# Designing a nanobody against ribonuclease VapC

The target was ribonuclease VapC from Myxococcota: MFLVDTNIVSELPRPRPAMEVVRWLQRQPIIMLSVISVEELAFGVARAPVNRRAKLARWLDDLVEAARIVEVTEPIARAAGELRAAREIAGRRVAQADMLIAATALVHGFSLVTRNVRDFVECGVALIDPFED

The starting nanobody, numbered sequentially rather than by an antibody scheme, was: EVQLVESGGGLVQPGGSLRLSCTASGMILLFLYVGWYRQAPGNQRELAATITYGYWTNYADSVKGRFTISRDKNTVYLQMNSLKPEDTAVYYCHLELVDRSDGDVDYWGQGTQVTVSS

Computed backbone of the complex, before any changes:
Amino acid sequence: MFLVDTNIVSELPRPRPAMEVVRWLQRQPIIMLSVISVEELAFGVARAPVNRRAKLARWLDDLVEAARIVEVTEPIARAAGELRAAREIAGRRVAQADMLIAATALVHGFSLVTRNVRDFVECGVALIDPFED
Amino acid sequence: EVQLVESGGGLVQPGGSLRLSCTASGMILLFLYVGWYRQAPGNQRELAATITYGYWTNYADSVKGRFTISRDKNTVYLQMNSLKPEDTAVYYCHLELVDRSDGDVDYWGQGTQVTVSS
Repeated sequence: MFLVDTNIVSELPRPRPAMEVVRWLQRQPIIMLSVISVEELAFGVARAPVNRRAKLARWLDDLVEAARIVEVTEPIARAAGELRAAREIAGRRVAQADMLIAATALVHGFSLVTRNVRDFVECGVALIDPFED
Repeated sequence: EVQLVESGGGLVQPGGSLRLSCTASGMILLFLYVGWYRQAPGNQRELAATITYGYWTNYADSVKGRFTISRDKNTVYLQMNSLKPEDTAVYYCHLELVDRSDGDVDYWGQGTQVTVSS
């Protein structure tokens, strides 16, 4: 099972999306997203140029309806806090959102699909970059 | 498997309006290009309008300002206003998948006749 990071699905509504991303997603029987990715996408839609905002909001609604949204449960929140603390102690700068997404994948035993593999190195989550040959 | 069901064609007087619809089953949210083509007798099939997954639209010059393509989930619409006799054609719904290693797949509807005559 694959949890898809925000930067993968955000490619889809572009005028010229990366074809590797589109092909990879078309092969999946289901798209699984963290609720944290929904927050990040909603933020991006709200900041979009005025002439695109309504269309992107519609796109986000379509995506959320079609995808399986994975929520942050109490065990996921605990795991995310532990990951963030461990990475800070190791001298790494980490985003809270990234650790919540990684913890979601870990608790469910999902692989995380992302282009930003570096942000998740040593989190203990299996990583897939759909752009890798 | 993707199936396309078209409706909304018919006979209309010049200046009239019709609304075509095309309902797709299957992986419709991931189809990048959805559109309407038309073919008049003795002519080649030509693009009328397209809409993408991200709601980007494109129109043939011959229909700009008169036709509006829109999408609601699995259904793609073509609102045709100010119809002219030269709009008479069979209109086909078309879905285009992005190229894959195992070959491209295009899906076509069966076509719906639009006839504009006085």

All structures and effects here came from a structure prediction model, not from measurement, and real binding may differ.

## G54L

The first substitution put leucine in place of Gly54, in the binder's CDR2 loop. The starting design had no reliable placement on the target, so the glycine had no contacts to assign. The variant was predicted to bind more weakly, and the start remained the baseline. It could not be placed reliably either, which left no structural explanation.

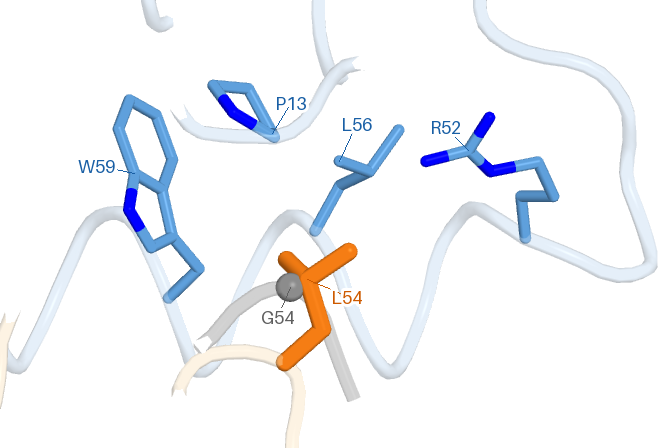
G54L near target Pro13, Arg52, Leu56 and Trp59, with the old residue in gray, the new side chain in orange and target residues in blue. These views use one predicted model apiece and draw its polar contacts as dashes; some don't hold up in repeat predictions, and the text doesn't count them.

## L30V

Leu30 in CDR1, also without defined partners, was shortened to valine. This variant was predicted to bind far more tightly and became the baseline. The nanobody now had a defined position, with Val30 against target Leu12, Leu25 and Gln26. A compact, branched side chain probably fitted this largely nonpolar patch where the longer leucine could not.

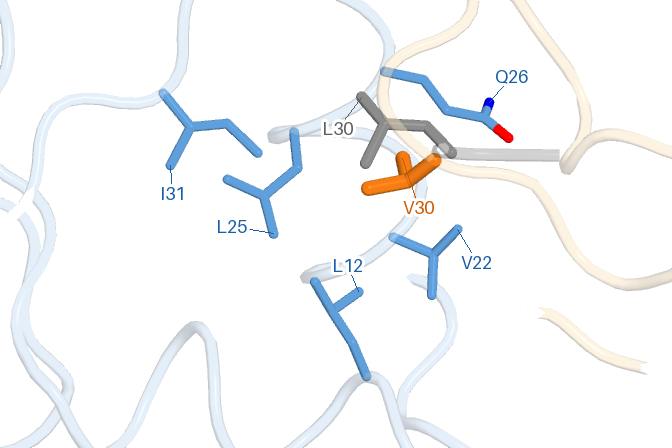
L30V among target Leu12, Val22, Leu25, Gln26 and Ile31.

## R100D

Arg100 in CDR3 only grazed target Gln26, and aspartate reversed its charge. The substitution was expected to hurt and was dropped. Asp100 found no lasting partner, and target Gln26 lost its backbone hydrogen bond with binder Val98 while gaining one with binder Val30. That exchange may have loosened the hold of CDR3.

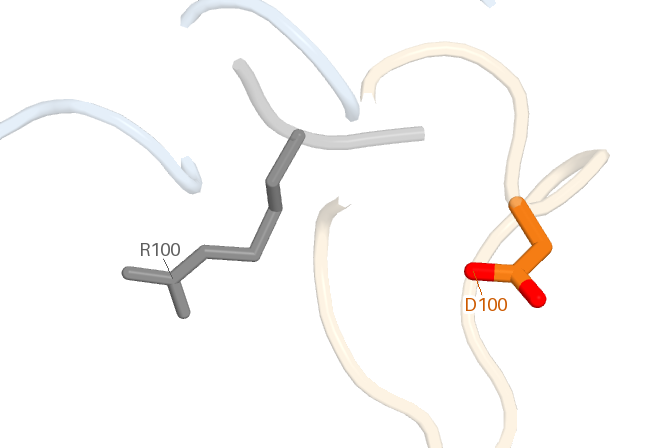
R100D, with the old binder laid onto the new pose and no target residue close enough to draw.

## L97M

Leu97 in CDR3, which rested against target Gln26, became methionine. Predicted binding was much weaker, so leucine stayed.

Met97 still reached Gln26, but binder Leu29 lost touch with target Ile30 and Ile31, and the salt bridge between framework Arg71 and target Asp62 disappeared. The branched leucine may have helped set the angle of the whole nanobody, although the local contact did not explain the loss.

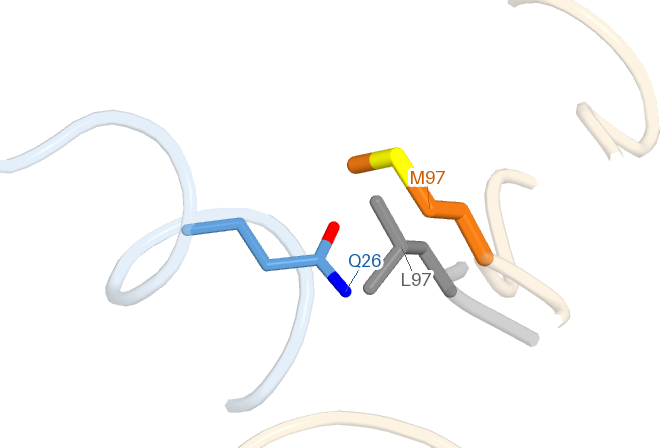
L97M beside target Gln26.

## W56V

Valine replaced Trp56 in CDR2, which hydrogen-bonded to the backbone of target Pro13 and lay against Arg14, Pro15 and Arg52. The variant was predicted to bind far more weakly and was discarded. It no longer had a dependable position on the target. Valine has neither the broad ring nor the side-chain hydrogen bond donor of tryptophan, and both likely mattered along this proline-rich loop.

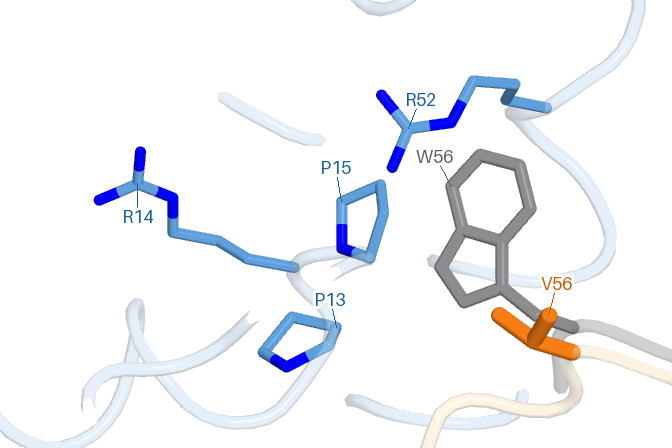
W56V with target Pro13, Arg14, Pro15 and Arg52.

## Y53W and Y55A

Two CDR2 tyrosines changed together. Tyr53, touching target Leu12 and Trp59, grew to tryptophan. Tyr55, which lay along target Lys55, Arg58, Trp59 and Asp62 and hydrogen-bonded to that aspartate, shrank to alanine.

The pair was expected to hurt badly, and neither substitution was kept. No trustworthy complex emerged. Crowding at position 53, the missing ring at position 55, or both could have been responsible.

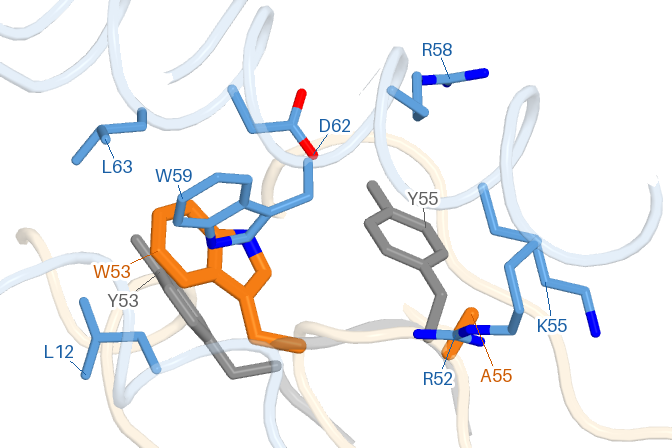
Y53W and Y55A near target Leu12, Lys55, Arg58, Trp59 and Asp62.

## S101P

Ser101 in CDR3, which just brushed target Arg27, was exchanged for proline. Predicted binding was essentially unchanged, and the baseline kept its serine. Pro101 made the same glancing contact, while binder Asp99 lost a backbone hydrogen bond with target Arg23. This edge of the interface apparently tolerated a stiffer residue without benefiting from it.

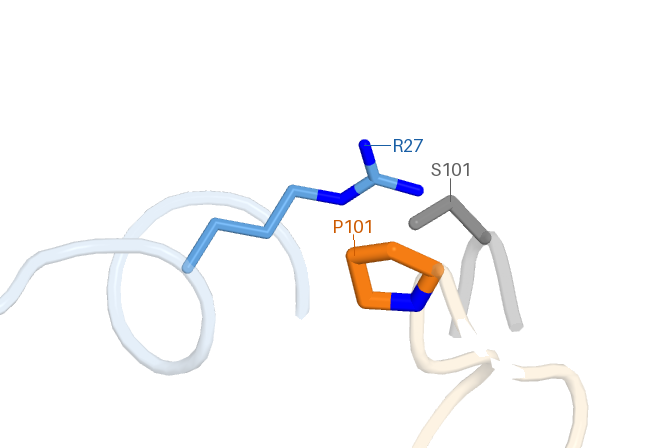
S101P next to target Arg27.

## D99I

Isoleucine replaced Asp99, the CDR3 residue that shared a backbone hydrogen bond with target Arg23. The variant was predicted to bind more weakly and was set aside.

That bond survived, and binder Val30 gained a backbone hydrogen bond with target Gln26, but binder Leu97 lost its contact there. The nonpolar side chain found no target surface to cover and may instead have disturbed the loop's shape.

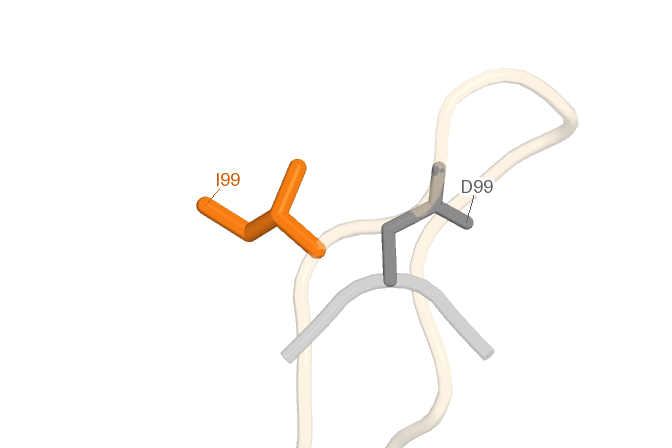
D99I, with no target residue near enough to be shown.

## L29F and D104K

Leu29 in CDR1, which touched target Pro29, Ile30 and Ile31, became phenylalanine. Alongside it, Asp104 in CDR3, with no consistent partner, became lysine. Together they were expected to help, and both entered the baseline.

Phe29 kept target Ile31 and reached Leu63 and Ala66, while Lys104 leaned on target Met19. Binder Leu32 moved from target Met19 to Val22, and binder Asp102 gained a salt bridge with target Arg23. Binder Lys73 lost its contact with target Glu65, and binder Asp99 its bond with Arg23. Fuller nonpolar packing and a rearranged CDR3 were both plausible reasons, so neither substitution could take the credit alone.

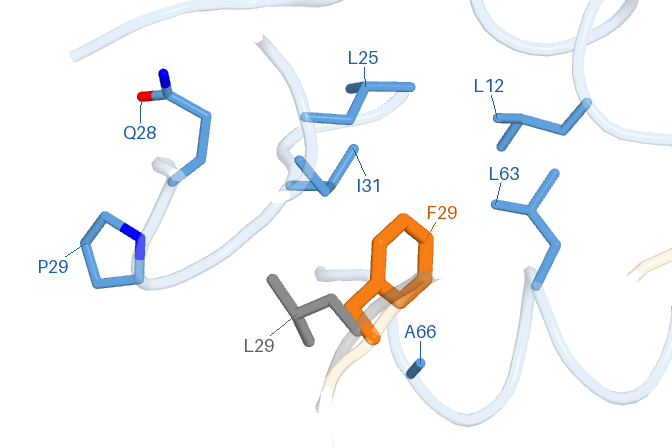
L29F among target residues including Pro29, Ile31, Leu63 and Ala66.

## V98Y

Val98 in CDR3 sat against target Met19, Val22 and Arg23 and made a backbone hydrogen bond with Gln26. Enlarging it to tyrosine was expected to hurt, so valine remained.

Tyr98 preserved those contacts and binder Arg100 gained one with target Arg27, but binder Leu32 came away from target Val22. The ring reached no new partners and may have displaced its neighbor from the helix.

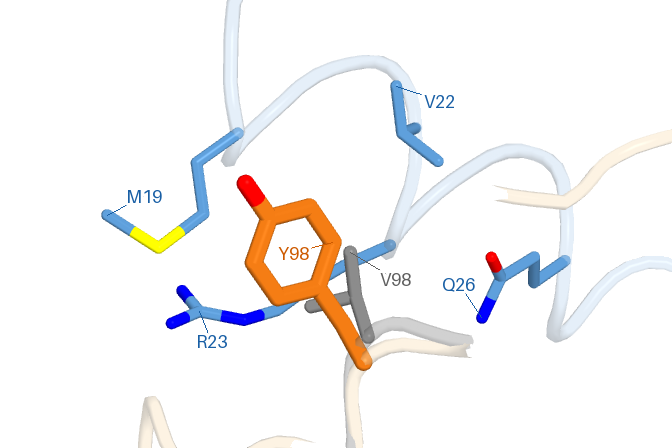
V98Y against target Met19, Val22, Arg23 and Gln26.

## Y55Q and L97Q

Glutamine replaced both Tyr55, which lay along the target helix from Lys55 to Asp62, and Leu97, which touched target Gln26. The result was predicted to bind much more weakly and was not carried forward. Its placement became uncertain. Glutamine probably made a poor substitute for an aromatic ring or a branched hydrocarbon, but the two effects could not be separated.

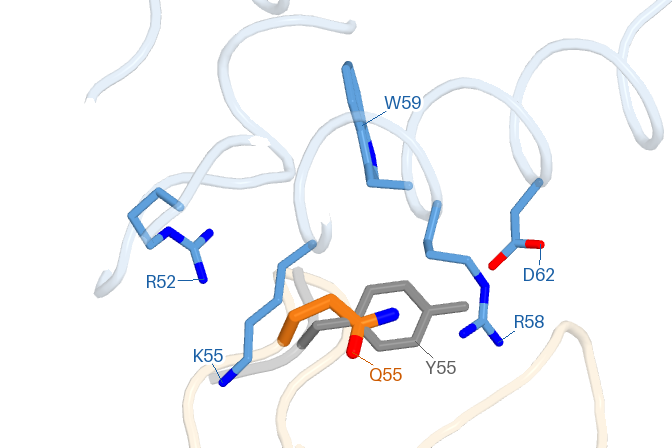
Y55Q with target Arg52, Lys55, Arg58, Trp59 and Asp62.

## L32N

Leu32 in CDR1, in contact with target Val22, became asparagine, which is similar in size but polar. This was expected to hurt severely, and the baseline stood. The nanobody lost its well-defined position. An amide pressed against valine gives up water without gaining a hydrogen bond, which suggested that this site needed a nonpolar side chain.

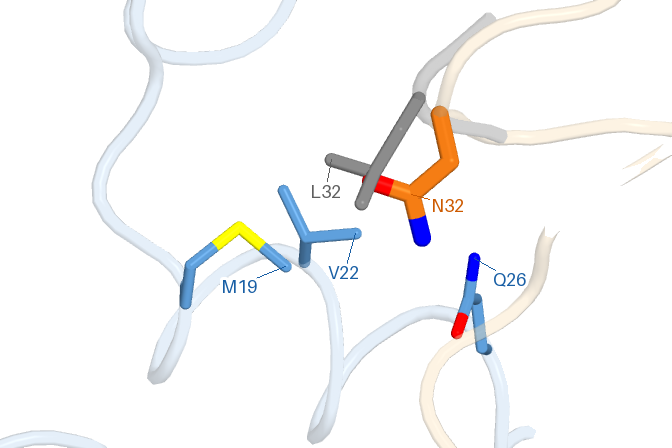
L32N near target Met19, Val22 and Gln26.

## Y55K and D99E

Binder Tyr55, with its ring against the target helix and its hydrogen bond to Asp62, became lysine. Asp99, by now only skimming target Arg23, became glutamate. The variant was predicted to bind far more weakly, and both substitutions were dropped.

No convincing binding arrangement remained. The new lysine might have paired with target Asp62, but it lacked the ring and brought positive charge close to target Lys55 and Arg58. D99E could also have contributed.

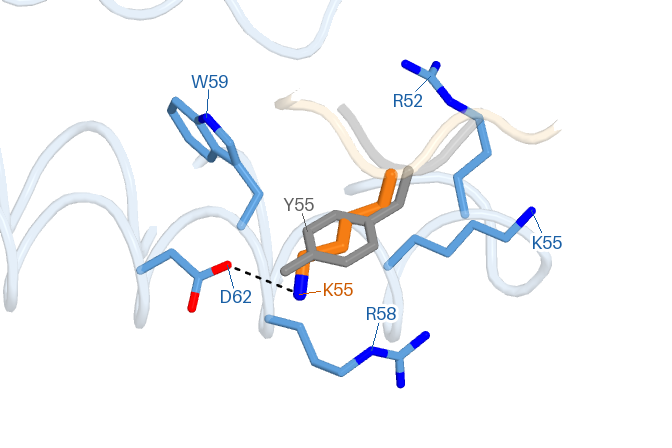
Y55K beside target Arg52, Lys55, Arg58, Trp59 and Asp62.

## G54D and S101R

Gly54 in CDR2, which formed a backbone hydrogen bond with target Arg52, became aspartate. Ser101 in CDR3, then without a stable contact, became arginine. Much weaker binding was predicted, leaving the baseline as it was.

The complex could no longer be modelled with confidence. Together with G54L, this hinted that position 54 needed glycine's small size or backbone freedom, though S101R may have shared the blame.

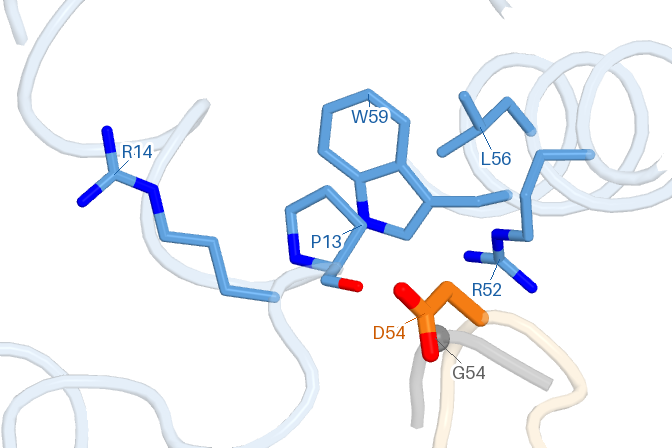
G54D, with the variant laid onto the earlier design's pose, near target Pro13, Arg14, Arg52, Leu56 and Trp59.

## Y55G

Glycine removed the whole side chain of binder Tyr55, which touched target Lys55, Arg58, Trp59 and Asp62. The substitution was expected to hurt greatly and was not kept. The variant had no reliable placement.

Unlike the earlier pairs, it isolated position 55. The ring's packing and the hydrogen bond to Asp62 likely anchored CDR2, although a second glycine beside Gly54 may also have made the loop too flexible.

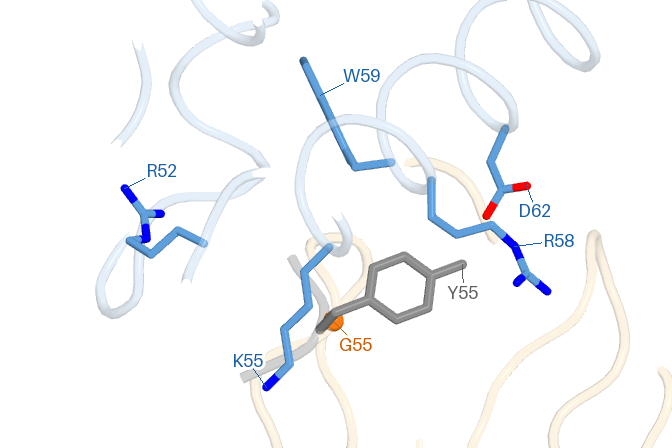
Y55G facing target Lys55, Arg58, Trp59 and Asp62.

## Y53M

Tyr53 in CDR2, lying against target Leu12 and Trp59, became methionine. This variant was predicted to bind far more tightly and became the baseline.

Met53 retained only Leu12, but binder Phe29 gained contacts with target Leu12, Trp59 and Asp62. The slimmer, flexible side chain probably made room for the phenylalanine to settle in. Giving up a contact at one position thus seemed to improve the fit of another.

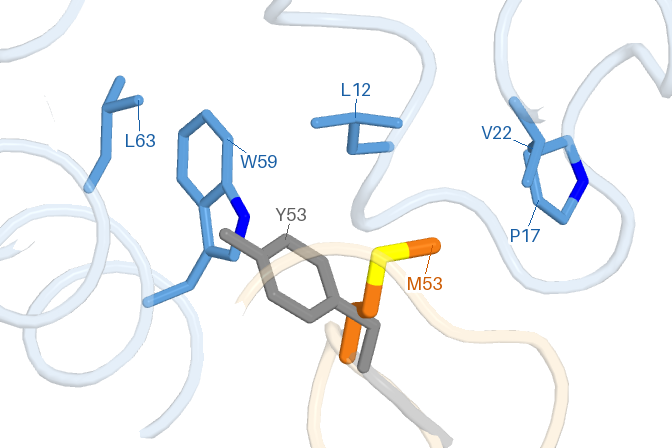
Y53M among target Leu12, Pro17, Val22, Trp59 and Leu63.

## The final design: L29F, L30V, Y53M and D104K

The best design carried these four substitutions. It had a confidently modelled interface and was predicted to bind far more tightly than the start.

Its sequence was: EVQLVESGGGLVQPGGSLRLSCTASGMIFVFLYVGWYRQAPGNQRELAATITMGYWTNYADSVKGRFTISRDKNTVYLQMNSLKPEDTAVYYCHLELVDRSDGKVDYWGQGTQVTVSS

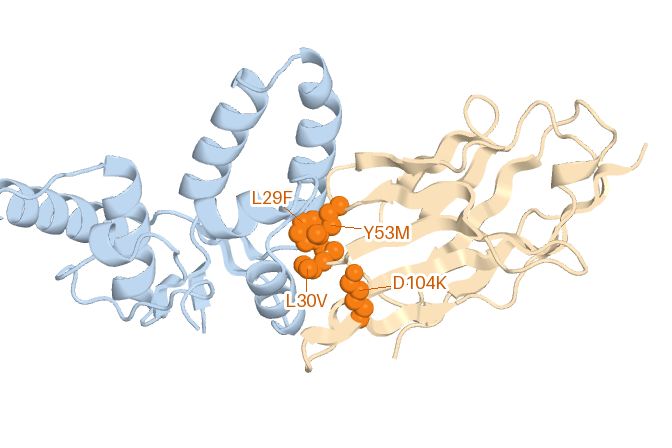
The final complex, with the target in pale blue, the binder in pale orange and side chains that differ from the start as orange spheres.

## What this target wants from a binder

The predictions favored a nonpolar core of well-matched sizes around target Leu12: compact valine at binder position 30, flexible methionine at 53 and, alongside them, phenylalanine at 29. Binder Leu32 and Val98 covered target Met19 and Val22, and Leu97 rested on target Gln26. Binder Lys104 also reached Met19 but, like Phe29, was never tested alone.

In CDR2, they favored aromatic side chains able to hydrogen-bond, with Tyr55 at target Asp62 and Trp56 at the backbone of target Pro13, probably best preceded by glycine at 54. Framework Arg71 and Lys73 added salt bridges with target Asp62 and Glu65, respectively.

They argued against stripping the rings from binder positions 55 and 56, making 32 polar, adding bulk at 30, 53 or 98, or replacing Leu97. Even the lightly engaged Asp99 and Arg100 were preferred to a nonpolar residue and a reversed charge, respectively.